A binder for this site on the beta subunit of a gammaproteobacterial aromatic-ring-hydroxylating dioxygenase faces a mixed chemical problem. A helix displays charged side chains beside a methionine, while neighboring strands and loops offer aromatic rings and polar groups. Any polar atom we bury gives up its water and needs a partner in return.

Here is the target: MNQAQAEAFLFREVRLLDQRKFRDWRQLLTDDAIYWVPNGDADGDPQLHCSIVYATPSMVEDRLDRAESPFYWVGDPPIRSVHTVSNVLLERADGDSADIACNRVIYLYRENDQRRDQVLEVLPAQCEYRLQRHGDQWRIAHKKVALLNSDGLVPLLPPII

And here is our starting minibinder, 63 residues long: MSKEEREAAEMRERFRKVLAEAREKGLSLDEAYAKFKEAAKPFAQNPNMYQIIDLYIGRLAAQ

Folding the sequences together gives this model.
């Protein structure tokens, strides 16, 4: 993997997220993948934010099942997003694996908010990826999204960021 | 203390026991997740239940 391929992968990944194609995103995971959105203090408040995630692929599927369920869908407005990806660093690459760091800014907009606050949320993040080659495709073995405000109040997030 | 806060405290007590069992028996993350969900059944209507499970999954993975 070279720098151009690393950037193309990340741009494609965030496009899936912005299109809300979370099942297509799930298919990018290796069988033993970890999707991680850390918080600052693990001893924290039981009112933990929805953004705190540490998940295997099957836990990701369960998370998507809950987010798509009509039973749990009522009362939550859809969240639209735009991701920007910057500062892409290909830190290590060999024929079968790559380590990539990047920065992201995640813009979130909640549709039909009954409070009538048209709040545009802005979430800077530092991201780390480990990719593995699987045939002619690259897949995610590890994804870490460290939100700048991970130890504070994090707004309601889409299922995957 | 609100109902949600009392339930969170009870969940944490149950989850500490599940975490200890998972570490002692060397359970996979998926095996531990199933046990956390089983222990959490009394709290199925608590909006924070899965967030608290995710916290304990992260603790298991970190150790």
């Amino acid at each position: 993997m070279n720098q151009a391929q690393a950037e193309a992968f990340l741009f494609r990944e965030v496009r899936l997220l912005d299109q809300r194609k979370f099942r297509d995103w799930r298919q990018l995971l290796t069988d033993d993948a970890i999707y991680w959105v850390p918080n600052g203090d693990a001893d924290g408040d039981p009112q933990l934010h929805c953004s705190i995630v540490y998940a295997t692929p099957s836990m990701v599927e369960d998370r998507l099942d809950r987010a798509e369920s009509p039973f749990y869908w009522v009362g939550d407005p859809p969240i639209r997003s735009v991701h920007t990806v910057s500062n892409v660093l290909l830190e290590r690459a060999d024929g079968d694996s790559a380590d990539i760091a990047c920065n992201r800014v995640i813009y979130l907009y909640r549709e039909n908010d009954q409070r009538r606050d048209q709040v545009l949320e802005v979430l800077p993040a530092q991201c780390e990826y480990r990719l593995q080659r699987h045939g002619d495709q690259w897949r995610i073995a590890h994804k870490k999204v460290a939100l700048l405000n991970s130890d504070g109040l994090v707004p309601l997030l889409p299922p995957i960021i | 203390m609100s109902k949600e806060e009392r339930e969170a405290a009870e969940m944490r007590e149950r989850f500490r026991k599940v975490l200890a069992e998972a570490r002692e028996k060397g359970l996979s993350l998926d095996e531990a997740y199933a046990k956390f969900k089983e222990a959490a059944k009394p709290f199925a209507q608590n909006p924070n239940m899965y967030q608290i499970i995710d916290l304990y999954i992260g603790r298991l993975a970190a150790q």

Every structure and every change in binding comes from a computational model judging predicted interfaces, and nothing is measured.

## Mutant 1

We begin with Arg12 to Lys and Asp30 to Glu. In the binder's first helix, Arg12 has no steady contact; in its second, Asp30 hydrogen-bonds to the target's Thr56 and Ser58. Predicted affinity falls, and the model cannot place the binder confidently. Both charges are preserved, so perhaps glutamate's extra carbon overshoots those hydroxyls.

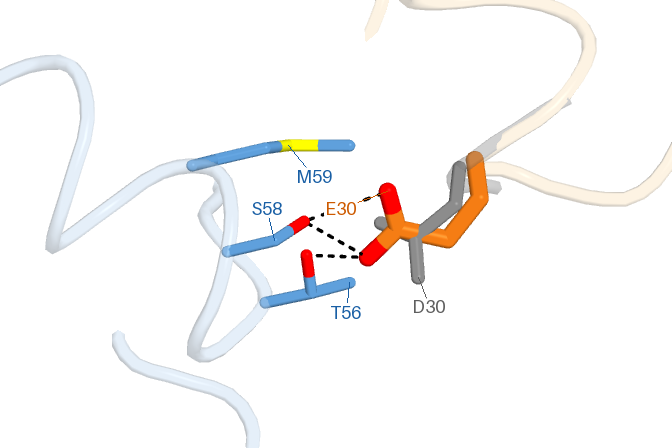
Asp30 to Glu near the target's Thr56, Ser58 and Met59, with the old side chain gray, the new one orange and target residues blue. Throughout, dashed lines are the polar contacts of just the one model drawn; the description keeps to bonds found in a majority of the models.

## Mutant 2

Next come Arg12 to Leu, Arg59 to Ile and Ala61 to Tyr. Neither arginine has a lasting partner, while Ala61, in the third helix, rests against the target's Tyr54. The changes seem to hurt predicted binding. No reliable pose emerges, and crowding at position 61 is only one possible cause.

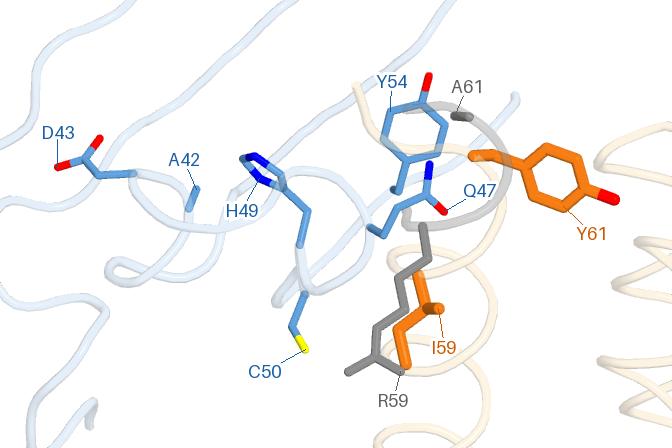
Ala61 to Tyr and Arg59 to Ile, with the target's His49, Cys50 and Tyr54.

## Mutant 3

Now we change Leu55 to Asn and Arg59 to Thr, two third-helix residues without steady contacts. One would expect this mutant to bind far more tightly than the start, and it becomes the best design so far.

The pose shifts. Asn55 hydrogen-bonds to the backbone of the target's Ser51, while Thr59 bonds to the His49 backbone and packs against Leu48. Three unchanged binder residues join in: Gln51 bonds to the target's Ser51 backbone, Tyr56 meets its Leu48, and Ala62 its His49. Compact polar side chains probably suit this loop because they satisfy its exposed peptide groups, though we cannot divide the credit between them.

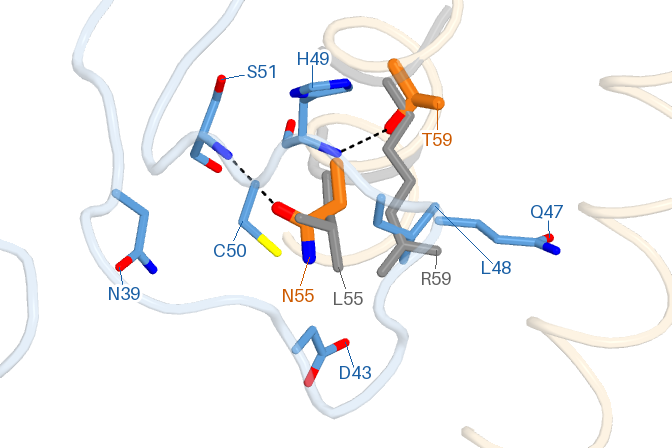
Leu55 to Asn and Arg59 to Thr, with the target's Leu48, His49 and Ser51.

## Mutant 4

Carrying both forward, we try Asp30 to Gln and return Thr59 to Arg. Asp30 holds the target's Thr56 and Ser58, and Thr59 its Leu48 and His49. The predicted effect is that binding gets much weaker. The placement is uncertain, plausibly because two separate anchors are disturbed at once.

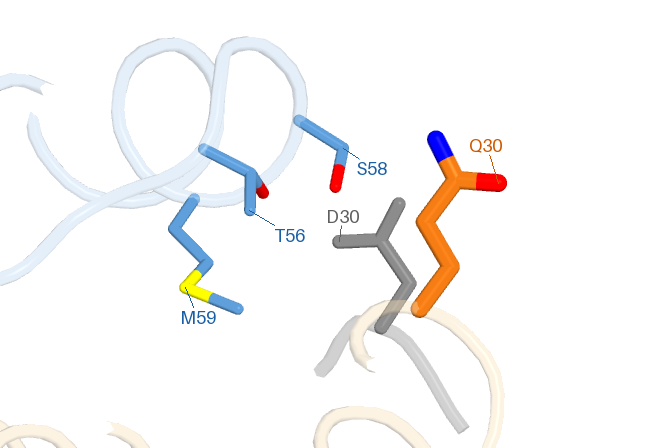
Asp30 to Gln beside the target's Thr56, Ser58 and Met59.

## Mutant 5

Take Tyr33 to Gln and Gln51 to Arg. Tyr33 lies against the target's Met59 and Asp62 and hydrogen-bonds to Asp62 and Arg66; Gln51 engages its Ser51 backbone and Ile52. With these introduced, the modelled interaction weakens sharply, leaving no dependable pose. Glutamine can hydrogen-bond, but probably cannot replace a ring's broad packing surface.

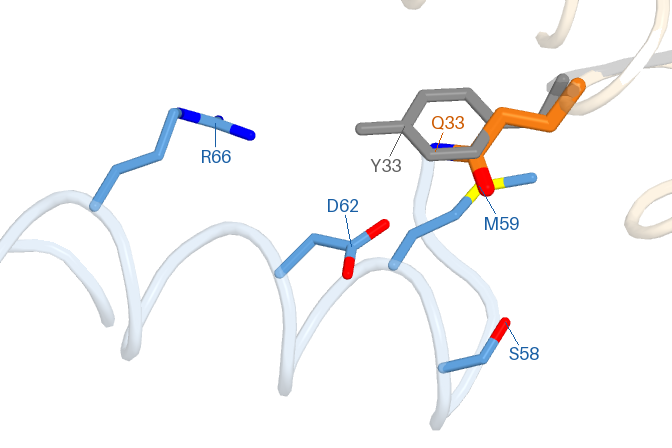
Tyr33 to Gln among the target's Met59, Asp62 and Arg66.

## Mutant 6

Here we combine Tyr33 to Arg, Lys37 to Asp and Ile57 to Leu. Tyr33 and Lys37 both engage the target's Asp62, the lysine through a salt bridge, and Ile57 packs against its Tyr54 and Met59. The trio seems to diminish predicted affinity greatly. Without a trustworthy pose, I can only suspect repulsion between the new aspartate and the target's, along with the missing ring.

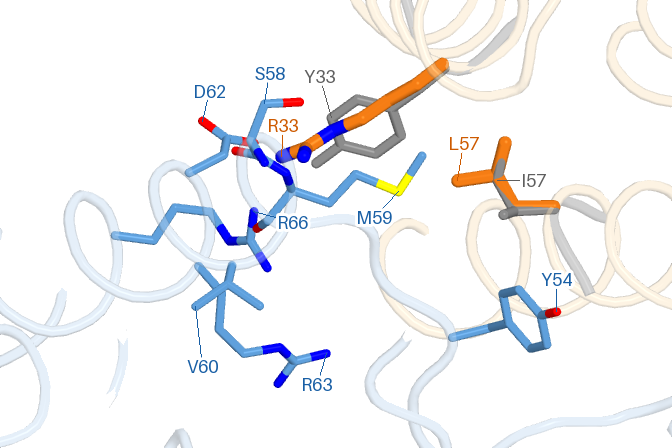
Tyr33 to Arg and Ile57 to Leu, overlaid on the earlier pose, with the target's Tyr54, Met59 and Asp62.

## Mutant 7

Consider Gln51 to Trp and Ala61 to Tyr, where the old residues touch the target's Ser51 and Ile52, and its Tyr54, respectively. The prediction is a large loss of affinity, with the binder's position unresolved. Two bulky rings may hold the helix away from the target.

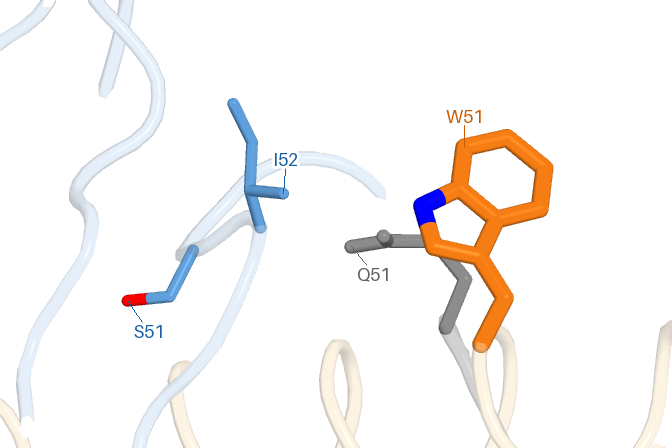
Gln51 to Trp by the target's Ser51 and Ile52.

## Mutant 8

On the second helix, we make Leu29 to Met and Asp30 to Thr. Both originals lean on the target's Thr56, and Asp30 also bonds to Ser58. This pair seems to hurt badly in the model, which finds no convincing arrangement. A lone hydroxyl may be a poor substitute for a carboxylate serving two partners.

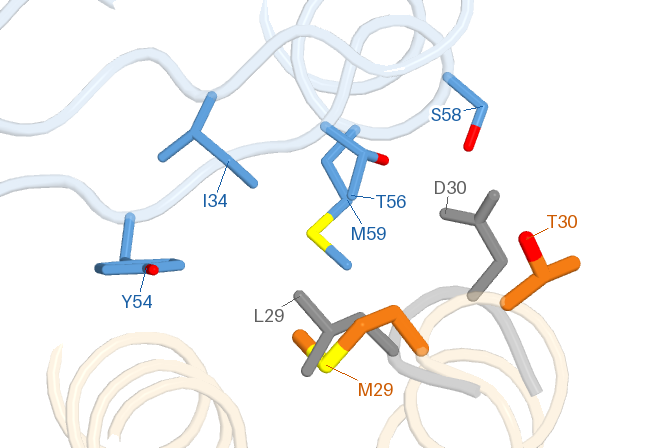
Asp30 to Thr and Leu29 to Met, overlaid on the earlier pose, with the target's Thr56 and Ser58.

## Mutant 9

Now for Asn55 to Thr, Gly58 to Lys and Ala61 to Tyr. Asn55 bonds to the target's Ser51 backbone, Gly58 grazes its His49, Ser51 and Tyr54, and Ala61 meets that same tyrosine. This mutant is expected to bind far more weakly than the best design so far. The pose is doubtful, but a glycine so near the target may leave no room for lysine.

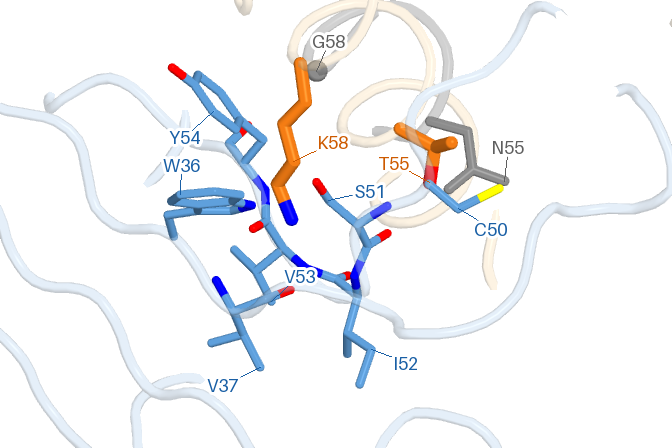
Asn55 to Thr and Gly58 to Lys, overlaid on the earlier pose, with the target's Cys50, Ser51 and Tyr54.

## Mutant 10

We try Tyr50 to Trp, Asn55 to Leu and Thr59 to Ala. Tyr50 rests on the target's Arg66, and the other two bond to its loop backbone. Predicted binding gets much weaker.

This time we can inspect the contacts. Trp50 touches the target's Arg66 and Tyr72, Leu55 its Asp43, Leu48 and Cys50, and Ala59 its Leu48. Yet the backbone hydrogen bonds from binder positions 55 and 59 vanish, as does the one from Gln51. Extra packing apparently cannot repay their loss.

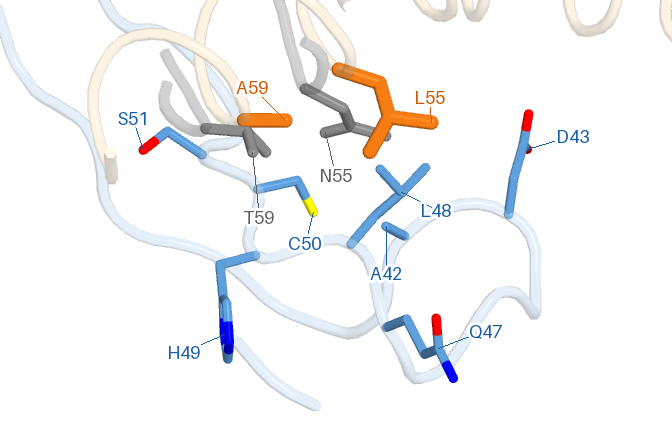
Asn55 to Leu and Thr59 to Ala along the target's Leu48, His49, Cys50 and Ser51.

## Mutant 11

Next are Thr59 to Leu and Ala61 to Trp. The threonine contacts the target's Leu48 and His49, the alanine its Tyr54. Once they are replaced, the computed interaction weakens greatly and no clear pose remains. Leucine has no hydroxyl to offer the backbone, and tryptophan may not fit.

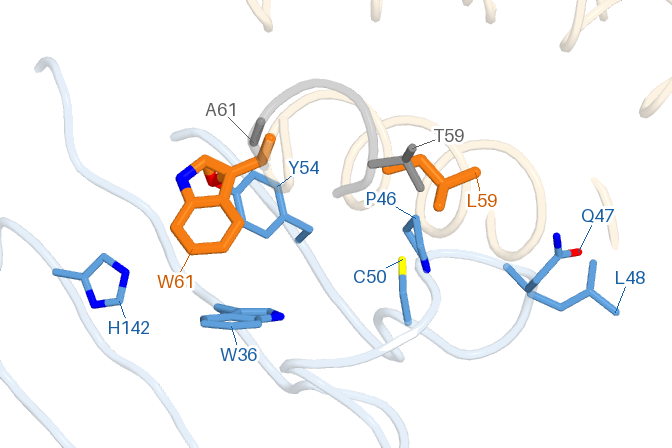
Thr59 to Leu and Ala61 to Trp, with the target's Trp36, Leu48 and Tyr54.

## Mutant 12

We pair Gln51 to Arg, at the contact with the target's Ser51 and Ile52, with Ala61 to Glu, at its Tyr54. Together they seem to cut predicted affinity severely. The model settles on no firm placement; perhaps these longer, charged side chains are costly to strip of water here.

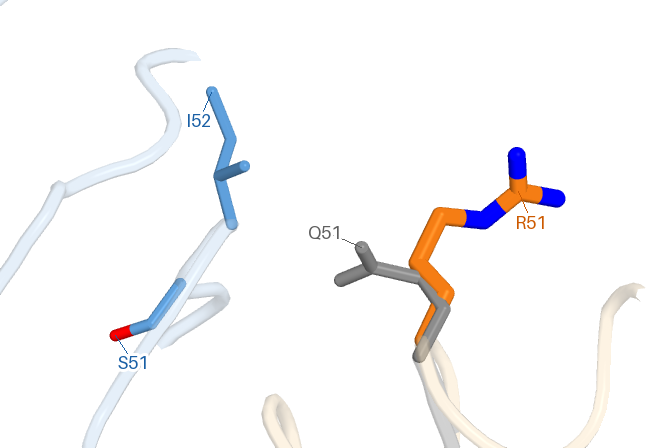
Gln51 to Arg, overlaid on the earlier pose, beside the target's Ser51 and Ile52.

## Mutant 13

Now take Leu29 to Ile and Gly58 to Gln. Leu29 sits against the target's Thr56, while Gly58 brushes its His49, Ser51 and Tyr54. Predicted affinity drops steeply, and the pose is unreliable. As with lysine, a side chain at position 58 may intrude, though isoleucine's different branching could also matter.

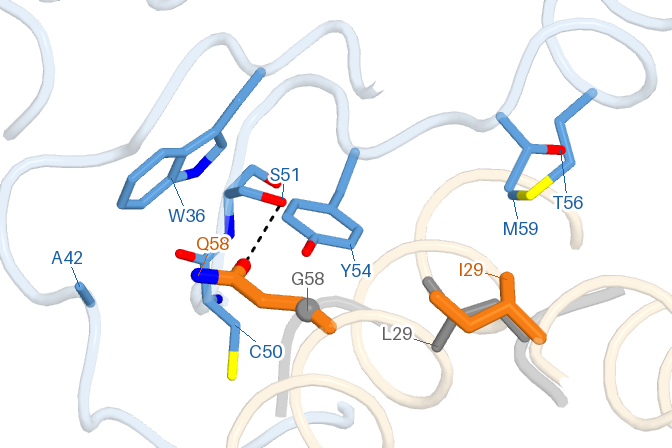
Gly58 to Gln and Leu29 to Ile, with the target's Ser51, Tyr54 and Thr56.

## Mutant 14

Here we have Leu19 to Met and Ala62 to Leu. Leu19, in the first helix, has no regular target partner, and Ala62 touches the target's His49. The changes seem to help predicted binding, and this is now the best design so far.

Leu62 keeps the target's His49 and also reaches its Trp36 and Tyr54, while Met19 still has no steady contact. Covering aromatic rings with a nonpolar side chain is the likelier explanation, although the mutations are not tested apart.

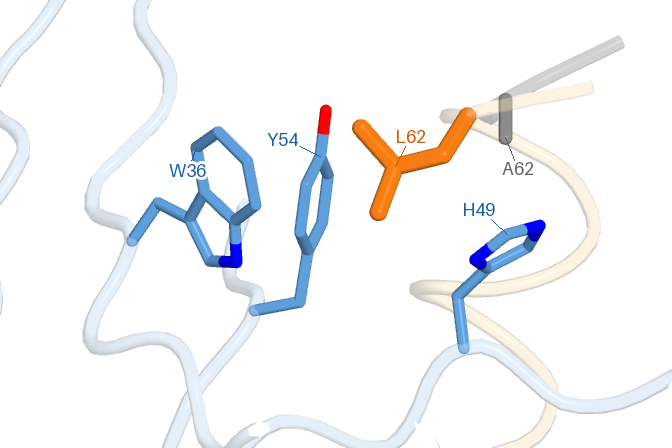
Ala62 to Leu among the target's Trp36, His49 and Tyr54.

## Mutant 15

From that design, we make Leu29 to Ile, Tyr33 to Asp and Leu62 to Lys. The originals contact, in turn, the target's Thr56, its helix around Asp62, and its aromatic patch. This mutant is expected to hold the target much less tightly. No credible pose appears, perhaps because aspartate faces a like charge and lysine brings a charge into the patch.

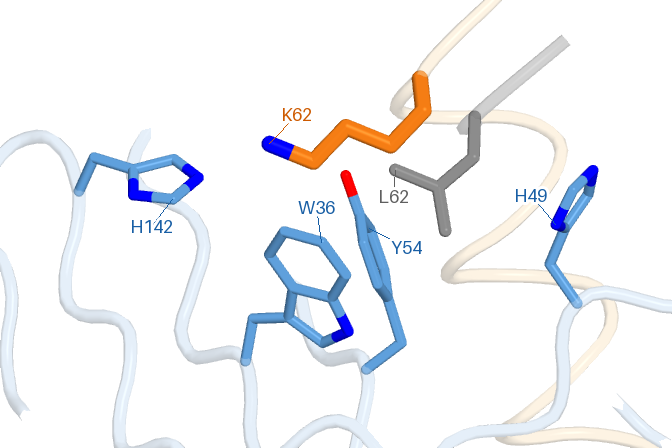
Leu62 to Lys, overlaid on the earlier pose, with the target's Trp36, His49 and Tyr54.

## Mutant 16

Consider Asp30 to Glu, Lys37 to Ile and Gln63 to Arg. These residues bond, respectively, to the target's Thr56 and Ser58, its Asp62, and its Gln47 backbone. The computed result is that binding becomes far weaker, with no assured pose. Isoleucine cannot form the salt bridge, and glutamate may again reach too far.

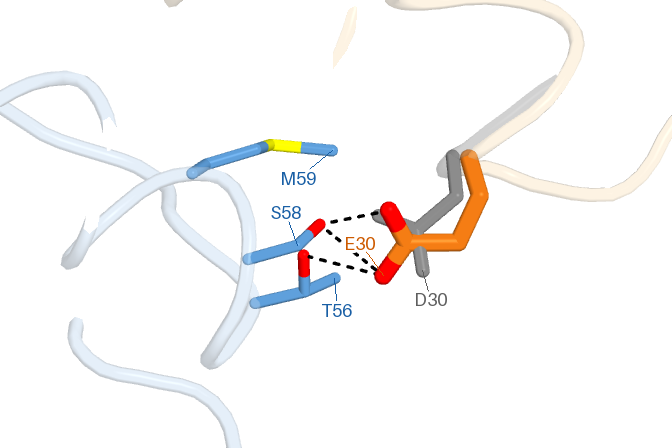
Asp30 to Glu next to the target's Thr56, Ser58 and Met59.

## Mutant 17

We try Leu29 to Phe, Asp30 to His and Asn55 to Glu. The first two positions meet the target around Thr56, while Asn55 touches its Cys50 and bonds to the Ser51 backbone. The modelled interaction weakens dramatically, and the placement is unclear. Rings may crowd the target's Thr56, and glutamate cannot donate a hydrogen bond as asparagine can.

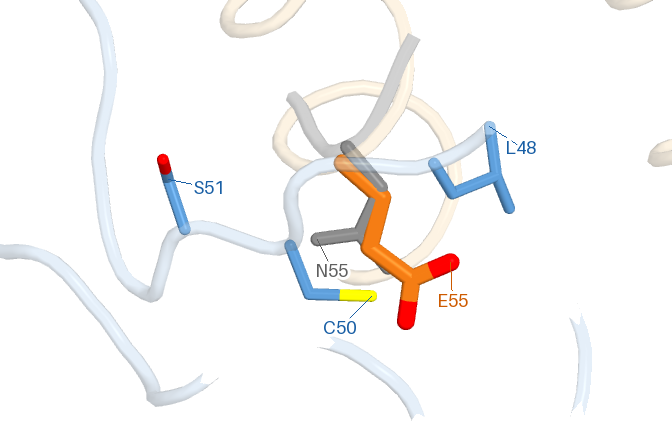
Asn55 to Glu, overlaid on the earlier pose, with the target's Leu48, Cys50 and Ser51.

## Mutant 18

Now we combine Asn48 to Leu, Ile57 to Val and Ala61 to Gly, all in the third helix. Asn48 has no steady contact, Ile57 packs against the target's Tyr54 and Met59, and Ala61 against Tyr54. These seem to enhance predicted affinity, and we keep all three.

The binder's Leu48 gains no partner, Val57 retains only the target's Met59, and Gly61 just skims its Tyr54. These contacts do not explain the gain. Smaller residues might let the helix sit more comfortably, or leucine might stabilize it.

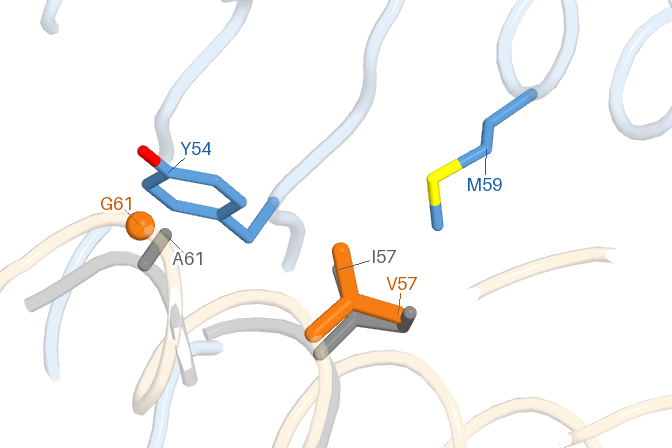
Ile57 to Val and Ala61 to Gly, with the target's Tyr54 and Met59.

## What the target asks of a binder

Mutant 18 is the best overall, with a confidently modelled interface and far stronger predicted binding than the start. It carries the mutations of mutants 3, 14 and 18.

Its sequence is: MSKEEREAAEMRERFRKVMAEAREKGLSLDEAYAKFKEAAKPFAQNPLMYQIIDNYVGTLGLQ

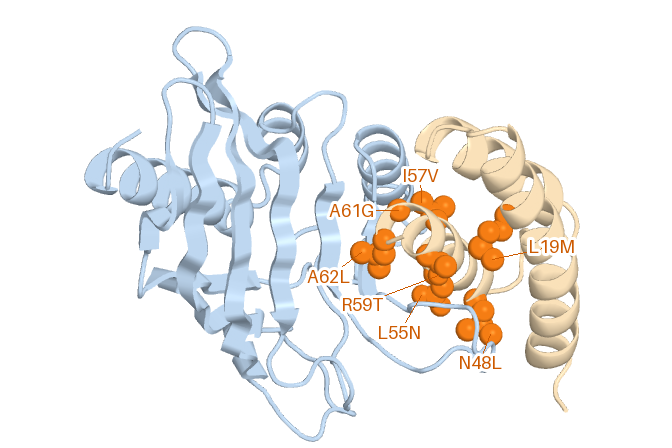
The whole final complex, with the target pale blue, the binder pale orange and side chains that differ from the start as orange spheres.

Because mutations always come in groups, lessons about single positions remain inferences. Along the target's loop, the predictions favor neutral hydrogen-bonding side chains, the binder's Gln51, Asn55 and Thr59, with Tyr56 covering the target's Leu48. They favor leucine at binder position 62, against the target's Trp36 and Tyr54, and very small residues at 58 and 61.

On the second helix, they favor keeping Leu29 and the short carboxylate of Asp30 by the target's Thr56 and Ser58, and Tyr33 and Lys37 at its Asp62. The binder's Val57 and Tyr50 add packing on the target's Met59 and Arg66. In the final model, the binder's Arg12, Arg16 and Asp54 also form salt bridges with the target's Asp43, Asp45 and Arg63, respectively.

The predictions argue against bulk at binder positions 58 and 61, acidic residues facing the target's Asp62, and trading backbone hydrogen bonds for nonpolar contact.